Edits to an antibody Fv designed against the UPF0311 protein ASR47_100672

The target is the UPF0311 protein ASR47_100672 from Burkholderiales.

Target sequence (residues unprefixed): MIATKHLFDLTLRLGALVSLGPLAVGERRVAGIDGGILEGPQLRGQLLSGSDTQLLRADGVLEIDAAYVVRLEHGELLRIVNQGYRHGPAEVMARLASGEAVAPSEYFFRTVMRFETSAPALAWLNGAIAVAQAERQGGSVVLHAWQVL

Starting Fv (heavy chain H: and light chain L:, each numbered sequentially): VH: DVQLQESGPSLVKPSQTLSLTCSVTGDGFTIFQWSWIRKFPGNRLEYMGFVQINGKTAYNPSLKSRISITRDTSKNQYYLDLNSVTTEDTATYYCANGQLKYWGQGTLVTVSA VL: DIVLTQSPATLSVTPGNSVSLSCRASQSIGDYFHWYQQKSHESPRLLIKYVDALESGIPSRFSGSGSGTDFTLSINSVETEDFGMYFCQQRYEVIYTFGGGTKLEIK

All structures and effects on binding described here are computed predictions, not laboratory measurements.

1. L:Y92H probably decreases predicted affinity. In CDR-L3, L:Tyr92 rests against Ser105 and hydrogen-bonds to it through its own backbone, whereas the histidine variant yields no reliable binding mode. A smaller, more polar ring may cover this helical residue less well. The starting design remains the incumbent.

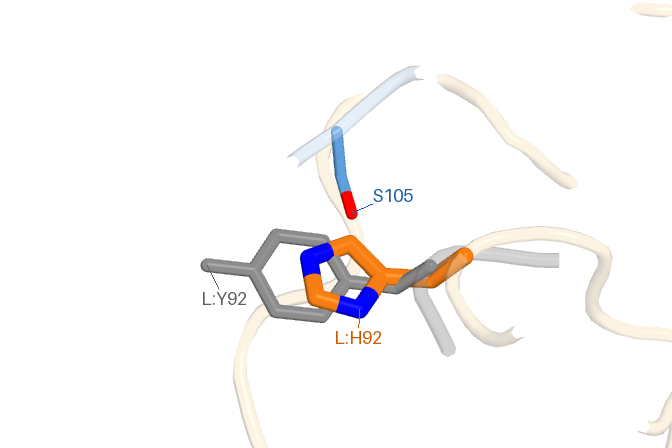
L:Y92H beside Ser105, with the old side chain in gray, the new one in orange and the target's residues in blue. The close-ups each come from a single predicted structure, whose polar contacts are dashed; the discussion ignores those that don't recur across predictions.

2. With H:I53V + L:Y50L, predicted affinity increases greatly, and this variant becomes the incumbent. In CDR-H2, H:Ile53 only grazes Gly139, and valine makes no persistent contact. In CDR-L2, leucine keeps the tyrosine's contacts with His144 and Trp146 but gives up Gln133 and the hydrogen bonds to Glu135 and His144. A compact hydrophobe may suit these two rings better, although this variant cannot separate the edits.

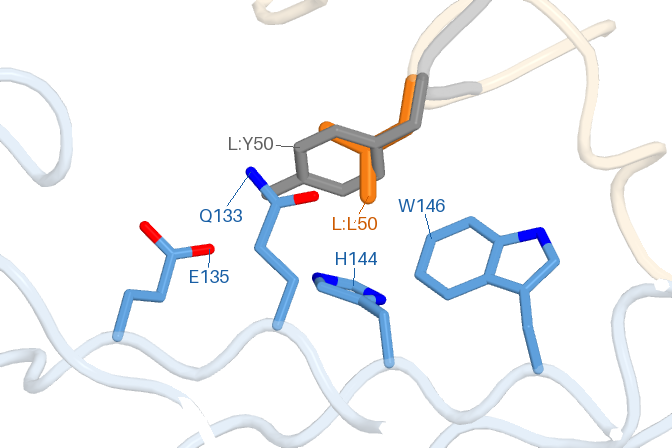
L:Y50L with Gln133, Glu135, His144 and Trp146.

3. H:T30G + L:L50Y is computed to be unfavorable and is dropped. H:Thr30 in CDR-H1 lies against Ile37, while glycine merely brushes Ile37 and Gln46. The Fv binds in a different orientation, with L:Tyr50 meeting His6, Glu39, Gly40 and Pro41 instead of His144 and Trp146. Either edit could be responsible.

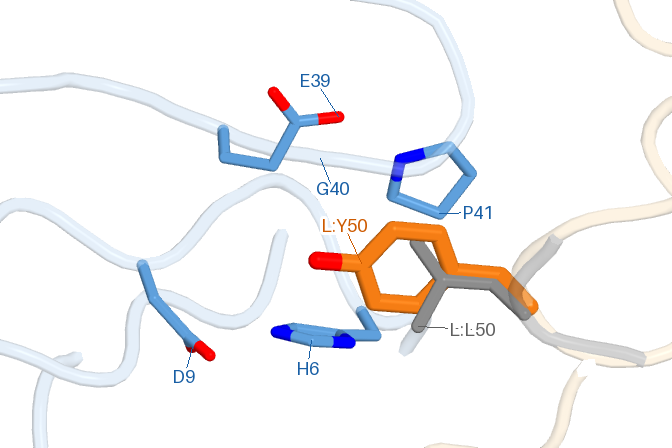
L:L50Y with His6, Asp9, Glu39, Gly40 and Pro41, the old binder superimposed on the new pose.

4. Predicted affinity decreases sharply for L:Y32R + L:S56N, leaving the incumbent in place. L:Tyr32 in CDR-L1 covers Pro104 and Ser105 and hydrogen-bonds to the Pro104 backbone, while L:Ser56 in CDR-L2 only skims Arg44. The variant has no dependable placement. Exchanging a ring for a flexible cation against proline is the likelier cause, though it is not isolated.

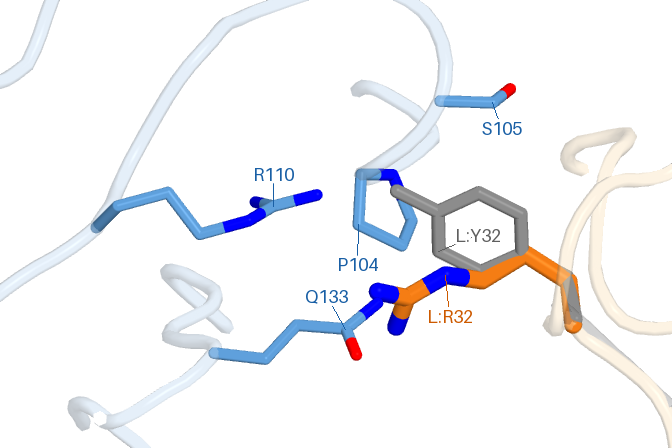
L:Y32R with Pro104, Ser105, Arg110 and Gln133, the variant superimposed on the earlier pose.

5. H:F32W + L:Y32P is computed to be strongly unfavorable and is discarded. H:Phe32 in CDR-H1 sits against Arg13 and Ser140, where tryptophan may be too bulky. Proline removes the ring covering Pro104 and Ser105 and constrains CDR-L1. No credible complex emerges to distinguish these explanations.

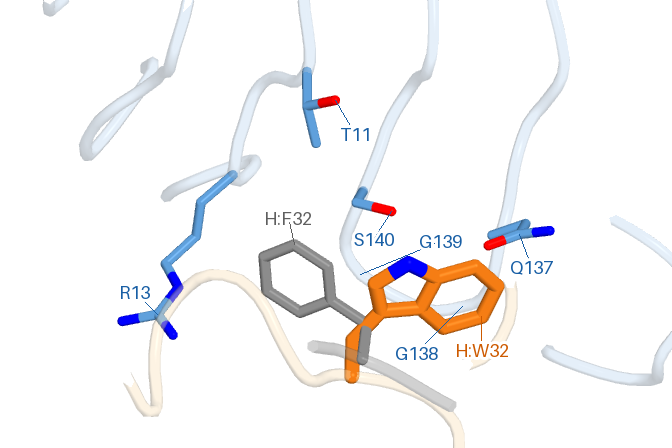
H:F32W with Thr11, Arg13 and Gln137 to Ser140, the variant superimposed on the earlier pose.

6. A large decrease in predicted affinity follows H:K101Q + L:K49G, which is not kept. H:Lys101 in CDR-H3 forms a salt bridge with Glu39, and the framework residue L:Lys49 forms one with Asp9 while touching His144. Without them the binding mode is unresolved, suggesting that at least one of these lysines helps anchor the Fv.

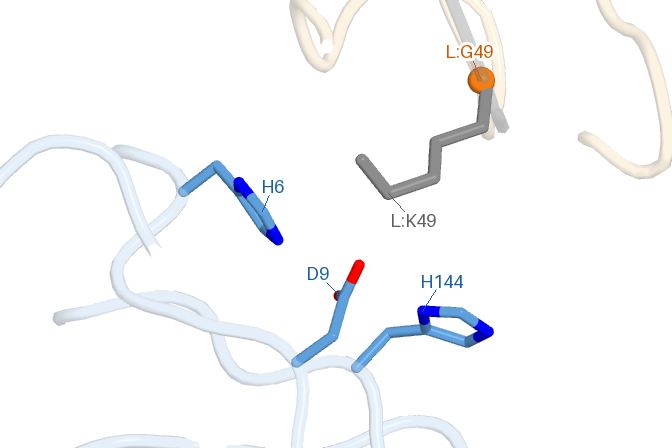
L:K49G with His6, Asp9 and His144, the variant superimposed on the earlier pose.

7. H:F29I + H:Q99T also decreases predicted affinity steeply and is set aside. H:Phe29 in CDR-H1 lies along Gly35, Gly36 and Ile37, and H:Gln99 in CDR-H3 hydrogen-bonds to Glu135 and Gln137. The variant cannot be placed with confidence. Isoleucine may fit the flat, glycine-rich strand poorly, and threonine may be too short to reach the polar partners.

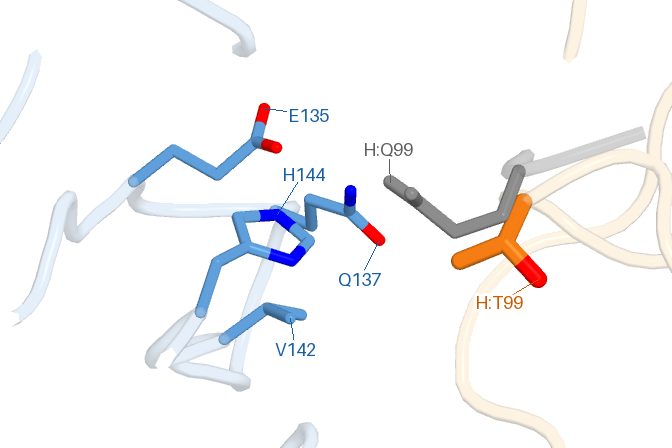
H:Q99T with Glu135, Gln137, Val142 and His144.

8. L:Y32F + L:Y92F is computed to be favorable and gives the next incumbent. Both rings keep their packing, and L:Phe92 retains the backbone bond to Ser105, although the hydrogen bond to Pro104 is lost. Elsewhere H:Phe29 gains contact with Asp34 and L:Asp52 bonds to Trp146, while H:Thr30 leaves Ile37 and L:Val94 leaves Ala101. The rings appear to matter more than their hydroxyls, but neither edit can be credited alone.

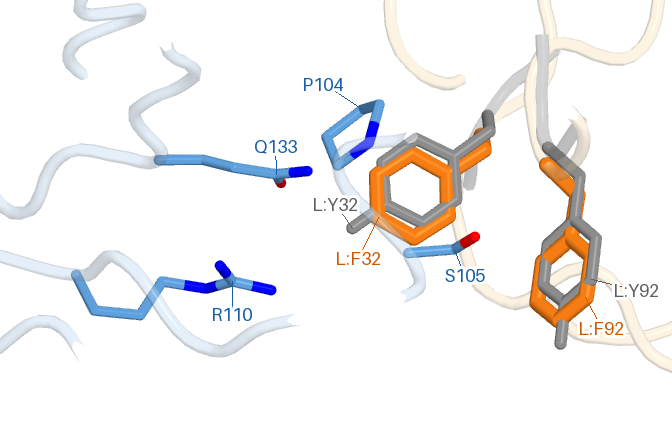
L:Y32F + L:Y92F with Pro104, Ser105, Arg110 and Gln133.

9. For H:F29Y + L:R91Y, predicted affinity decreases greatly, so the incumbent stands. H:Phe29 now contacts Arg13, Asp34 and Gly35, with a backbone bond to Arg13, and L:Arg91 in CDR-L3 scarcely reaches Pro104. No trustworthy pose results. The added hydroxyl may crowd the strand, or the arginine may have a structural role that its target contacts do not reveal.

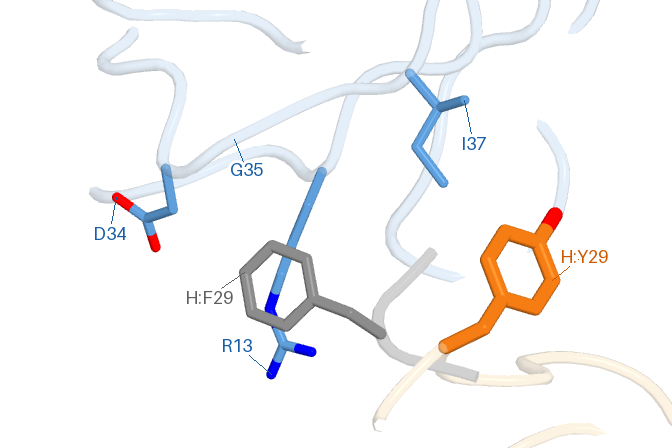
H:F29Y with Arg13, Asp34, Gly35 and Ile37, the variant superimposed on the earlier pose.

10. L:L50Y alone decreases predicted affinity, and leucine is retained. Tyrosine still meets His144 and Trp146, and it adds contact with Gln133 and a hydrogen bond to Glu135. These additions evidently do not pay, perhaps because burying polar groups costs more than the bond returns. The result suggests that leucine contributed to the gain in variant 2.

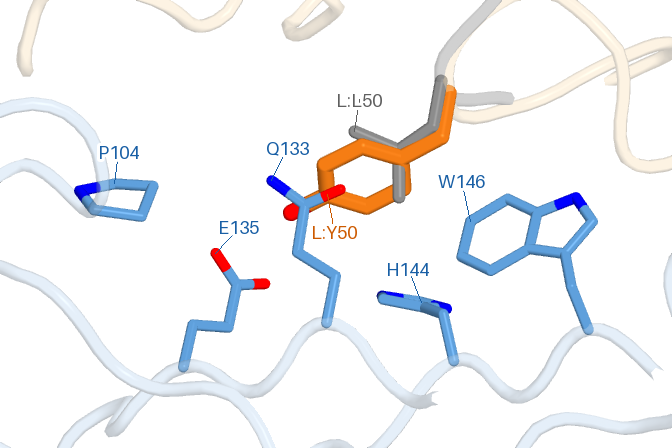
L:L50Y with Pro104, Gln133, Glu135, His144 and Trp146.

11. L:A53E + L:S56D is computed to be highly unfavorable and goes no further. In CDR-L2, L:Ala53 touches His6 and L:Ser56 now hydrogen-bonds to Arg44. The variant lacks a reliable binding mode. Aspartate could in principle pair with Arg44, so the more plausible problem is a long, acidic glutamate in a small site near Asp9.

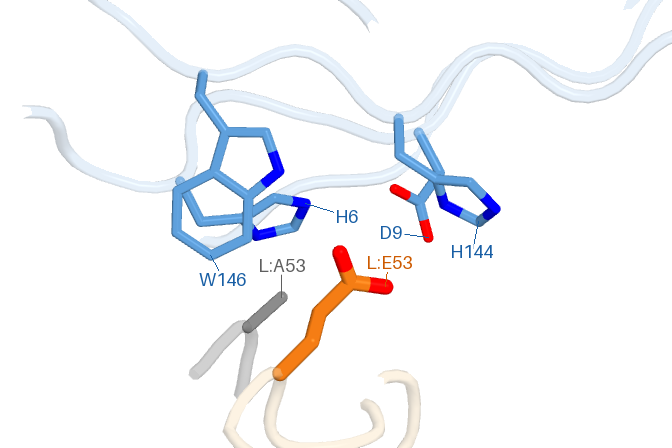
L:A53E with His6, Asp9, His144 and Trp146.

12. H:Q33P increases predicted affinity, and the incumbent changes. The CDR-H1 glutamine has no lasting target contact, whereas proline sits against Gln137. The pose shifts: H:Asp27 bonds to Gln46, H:Thr30 bonds to Arg13 and H:Ile31 reaches Thr11, while H:Phe29 releases Arg13 and Asp34. Proline may stiffen the loop in a shape that fits the target's strands.

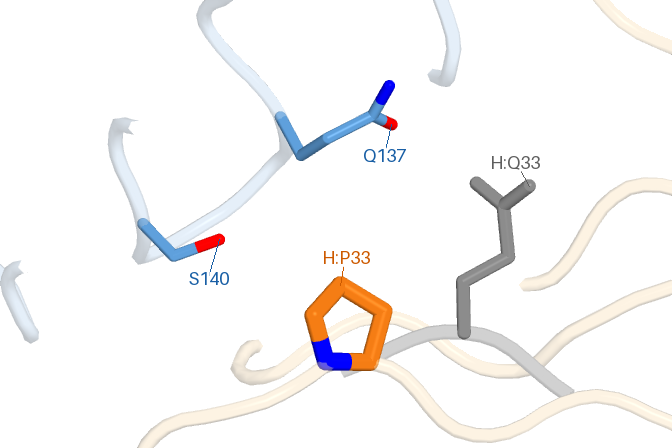
H:Q33P with Gln137 and Ser140.

13. The variant H:N54R + L:L50I is computed to be unfavorable and is not adopted. H:Asn54 in CDR-H2 hydrogen-bonds to the backbones of Gly99 and Gly138. Arginine instead bonds to the Leu14 backbone, touches Gly139 and approaches the like-charged Arg136, and H:Gln52 loses its bonds to Gly99 and Gly138. Isoleucine preserves the His144 and Trp146 contacts, so the disrupted CDR-H2 network is the likelier cause, despite some new contacts elsewhere.

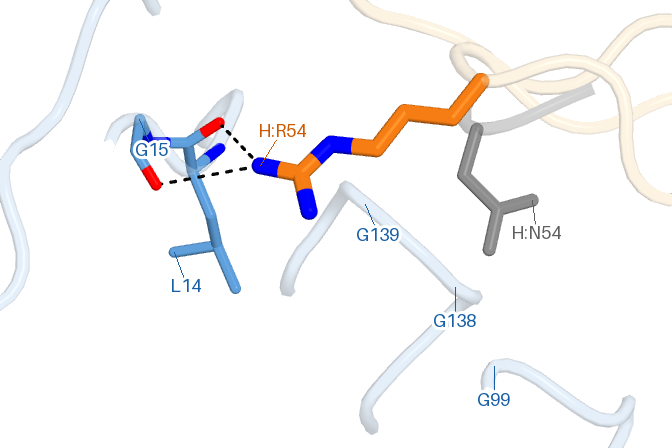
H:N54R with Leu14, Gly15, Gly99, Gly138 and Gly139.

14. Predicted affinity decreases drastically with H:N54F + L:F92L, which is rejected. Phenylalanine has no side-chain amide to bond with the glycine loops, and leucine removes the ring over Ser105. With no convincing complex to inspect, the loss cannot be assigned from this variant alone.

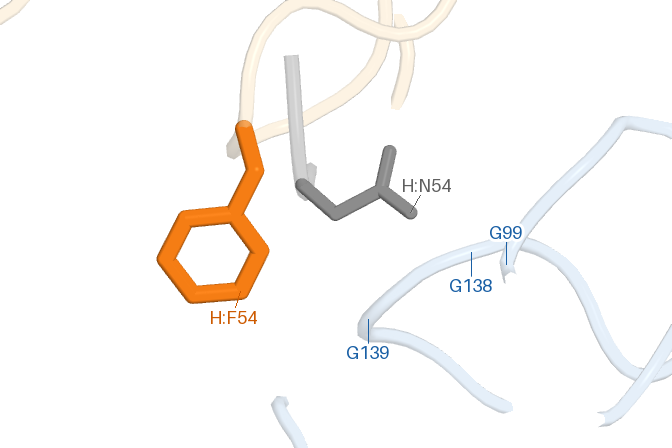
H:N54F with Gly99, Gly138 and Gly139, the variant superimposed on the earlier pose.

15. L:F32I + L:F92W brings a large decrease in predicted affinity, and both phenylalanines stay. Isoleucine loses Pro104 and hardly reaches Ser105, whereas tryptophan keeps the contacts of position 92. The pose shifts, breaking the bond from H:Thr30 to Arg13 and the backbone bonds from H:Val53 and H:Asn54 to Gly138. Poorer light-chain fit on this helix may thus unsettle the heavy chain too.

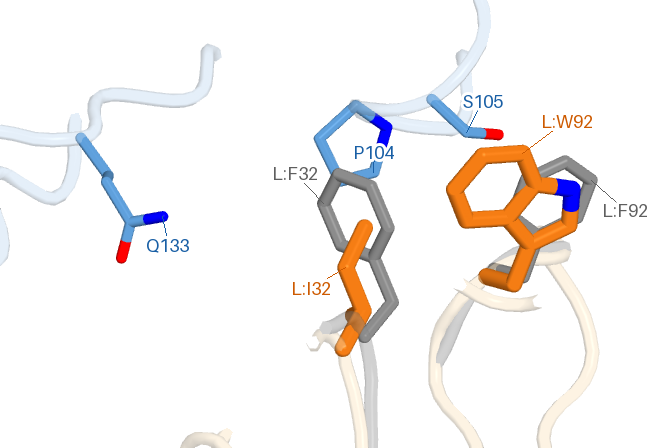
L:F32I + L:F92W with Pro104, Ser105 and Gln133.

16. H:G28Y + L:F92L is computed to be unfavorable and leaves the incumbent unchanged. Where the CDR-H1 glycine grazes Ile37, tyrosine lies against it and bonds to Gln46. However, H:Asp27 loses its own bond to Gln46, and H:Ile31 loses Gly35 and Ile37, so the ring seems to displace its neighbors. L:Leu92 maintains the Ser105 contacts, which points tentatively to H:N54F as the main problem in variant 14.

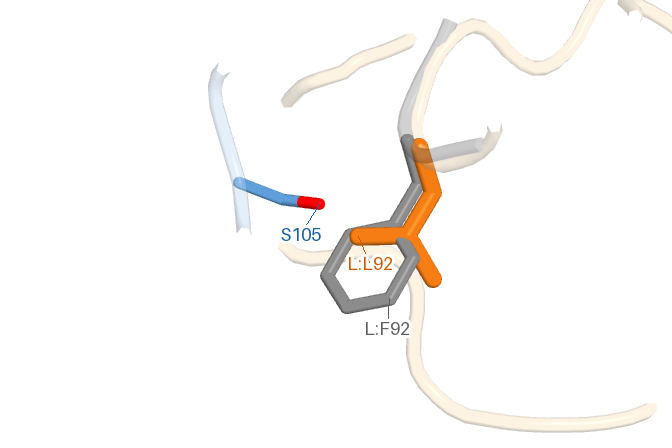
L:F92L with Ser105.

17. With H:I31M + L:L50I, predicted affinity decreases, and neither edit is carried forward. Methionine keeps the CDR-H1 contacts with Thr11, Arg13 and Gly35 to Ile37, adding Leu12 and a backbone bond to Ser140. L:Ile50 still meets His144 and Trp146, L:Asp31 gains a bond to Gln133, and H:Tyr102 loses its packing against Glu39. These contacts do not readily explain the decrease.

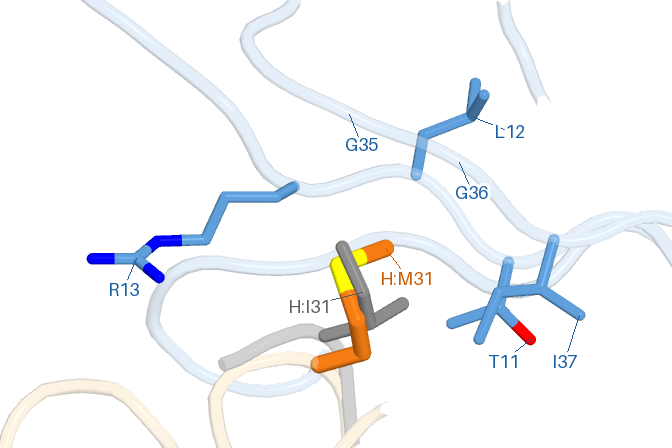
H:I31M with Thr11, Leu12, Arg13, Gly35, Gly36 and Ile37.

The best design is variant 12, which carries H:Q33P + H:I53V + L:Y32F + L:Y50L + L:Y92F. Its predicted affinity is far higher than that of the start, and its interface is modelled with confidence.

Final sequence: VH: DVQLQESGPSLVKPSQTLSLTCSVTGDGFTIFPWSWIRKFPGNRLEYMGFVQVNGKTAYNPSLKSRISITRDTSKNQYYLDLNSVTTEDTATYYCANGQLKYWGQGTLVTVSA VL: DIVLTQSPATLSVTPGNSVSLSCRASQSIGDFFHWYQQKSHESPRLLIKLVDALESGIPSRFSGSGSGTDFTLSINSVETEDFGMYFCQQRFEVIYTFGGGTKLEIK

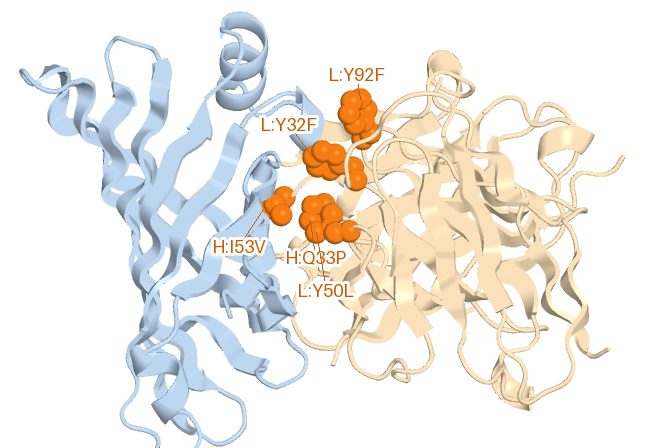
The final complex, with the target in pale blue, the binder in pale orange and side chains that differ from the start as orange spheres.

The predictions favor a binder that spans the target's strands and the helix at Pro104 and Ser105. They favor L:Phe32 and L:Phe92 over that helix, L:Leu50 against His144 and Trp146, and the small L:Ala53 beside His6. In CDR-H1, H:Pro33 meets Gln137, while H:Ile31 and H:Phe32 cover Thr11 and Ile37. The glycine loops appear to need modest polar side chains, with H:Gln52 and H:Asn54 bonding to Gly99 and Gly138. H:Gln99 reaches Glu135, and L:Lys49 and H:Lys101 complement Asp9 and Glu39. Only H:Pro33 and L:Leu50 are supported by clear single-edit comparisons, so the other preferences are less certain.

The predictions argue against removing the ring at L:32, placing bulky residues at H:54, neutralizing both lysines, or adding acidic residues to CDR-L2. Extra contacts are no guarantee either: L:Tyr50, H:Tyr28 and H:Met31 each reach more of the target, yet all occur in variants with lower predicted affinity than their incumbents.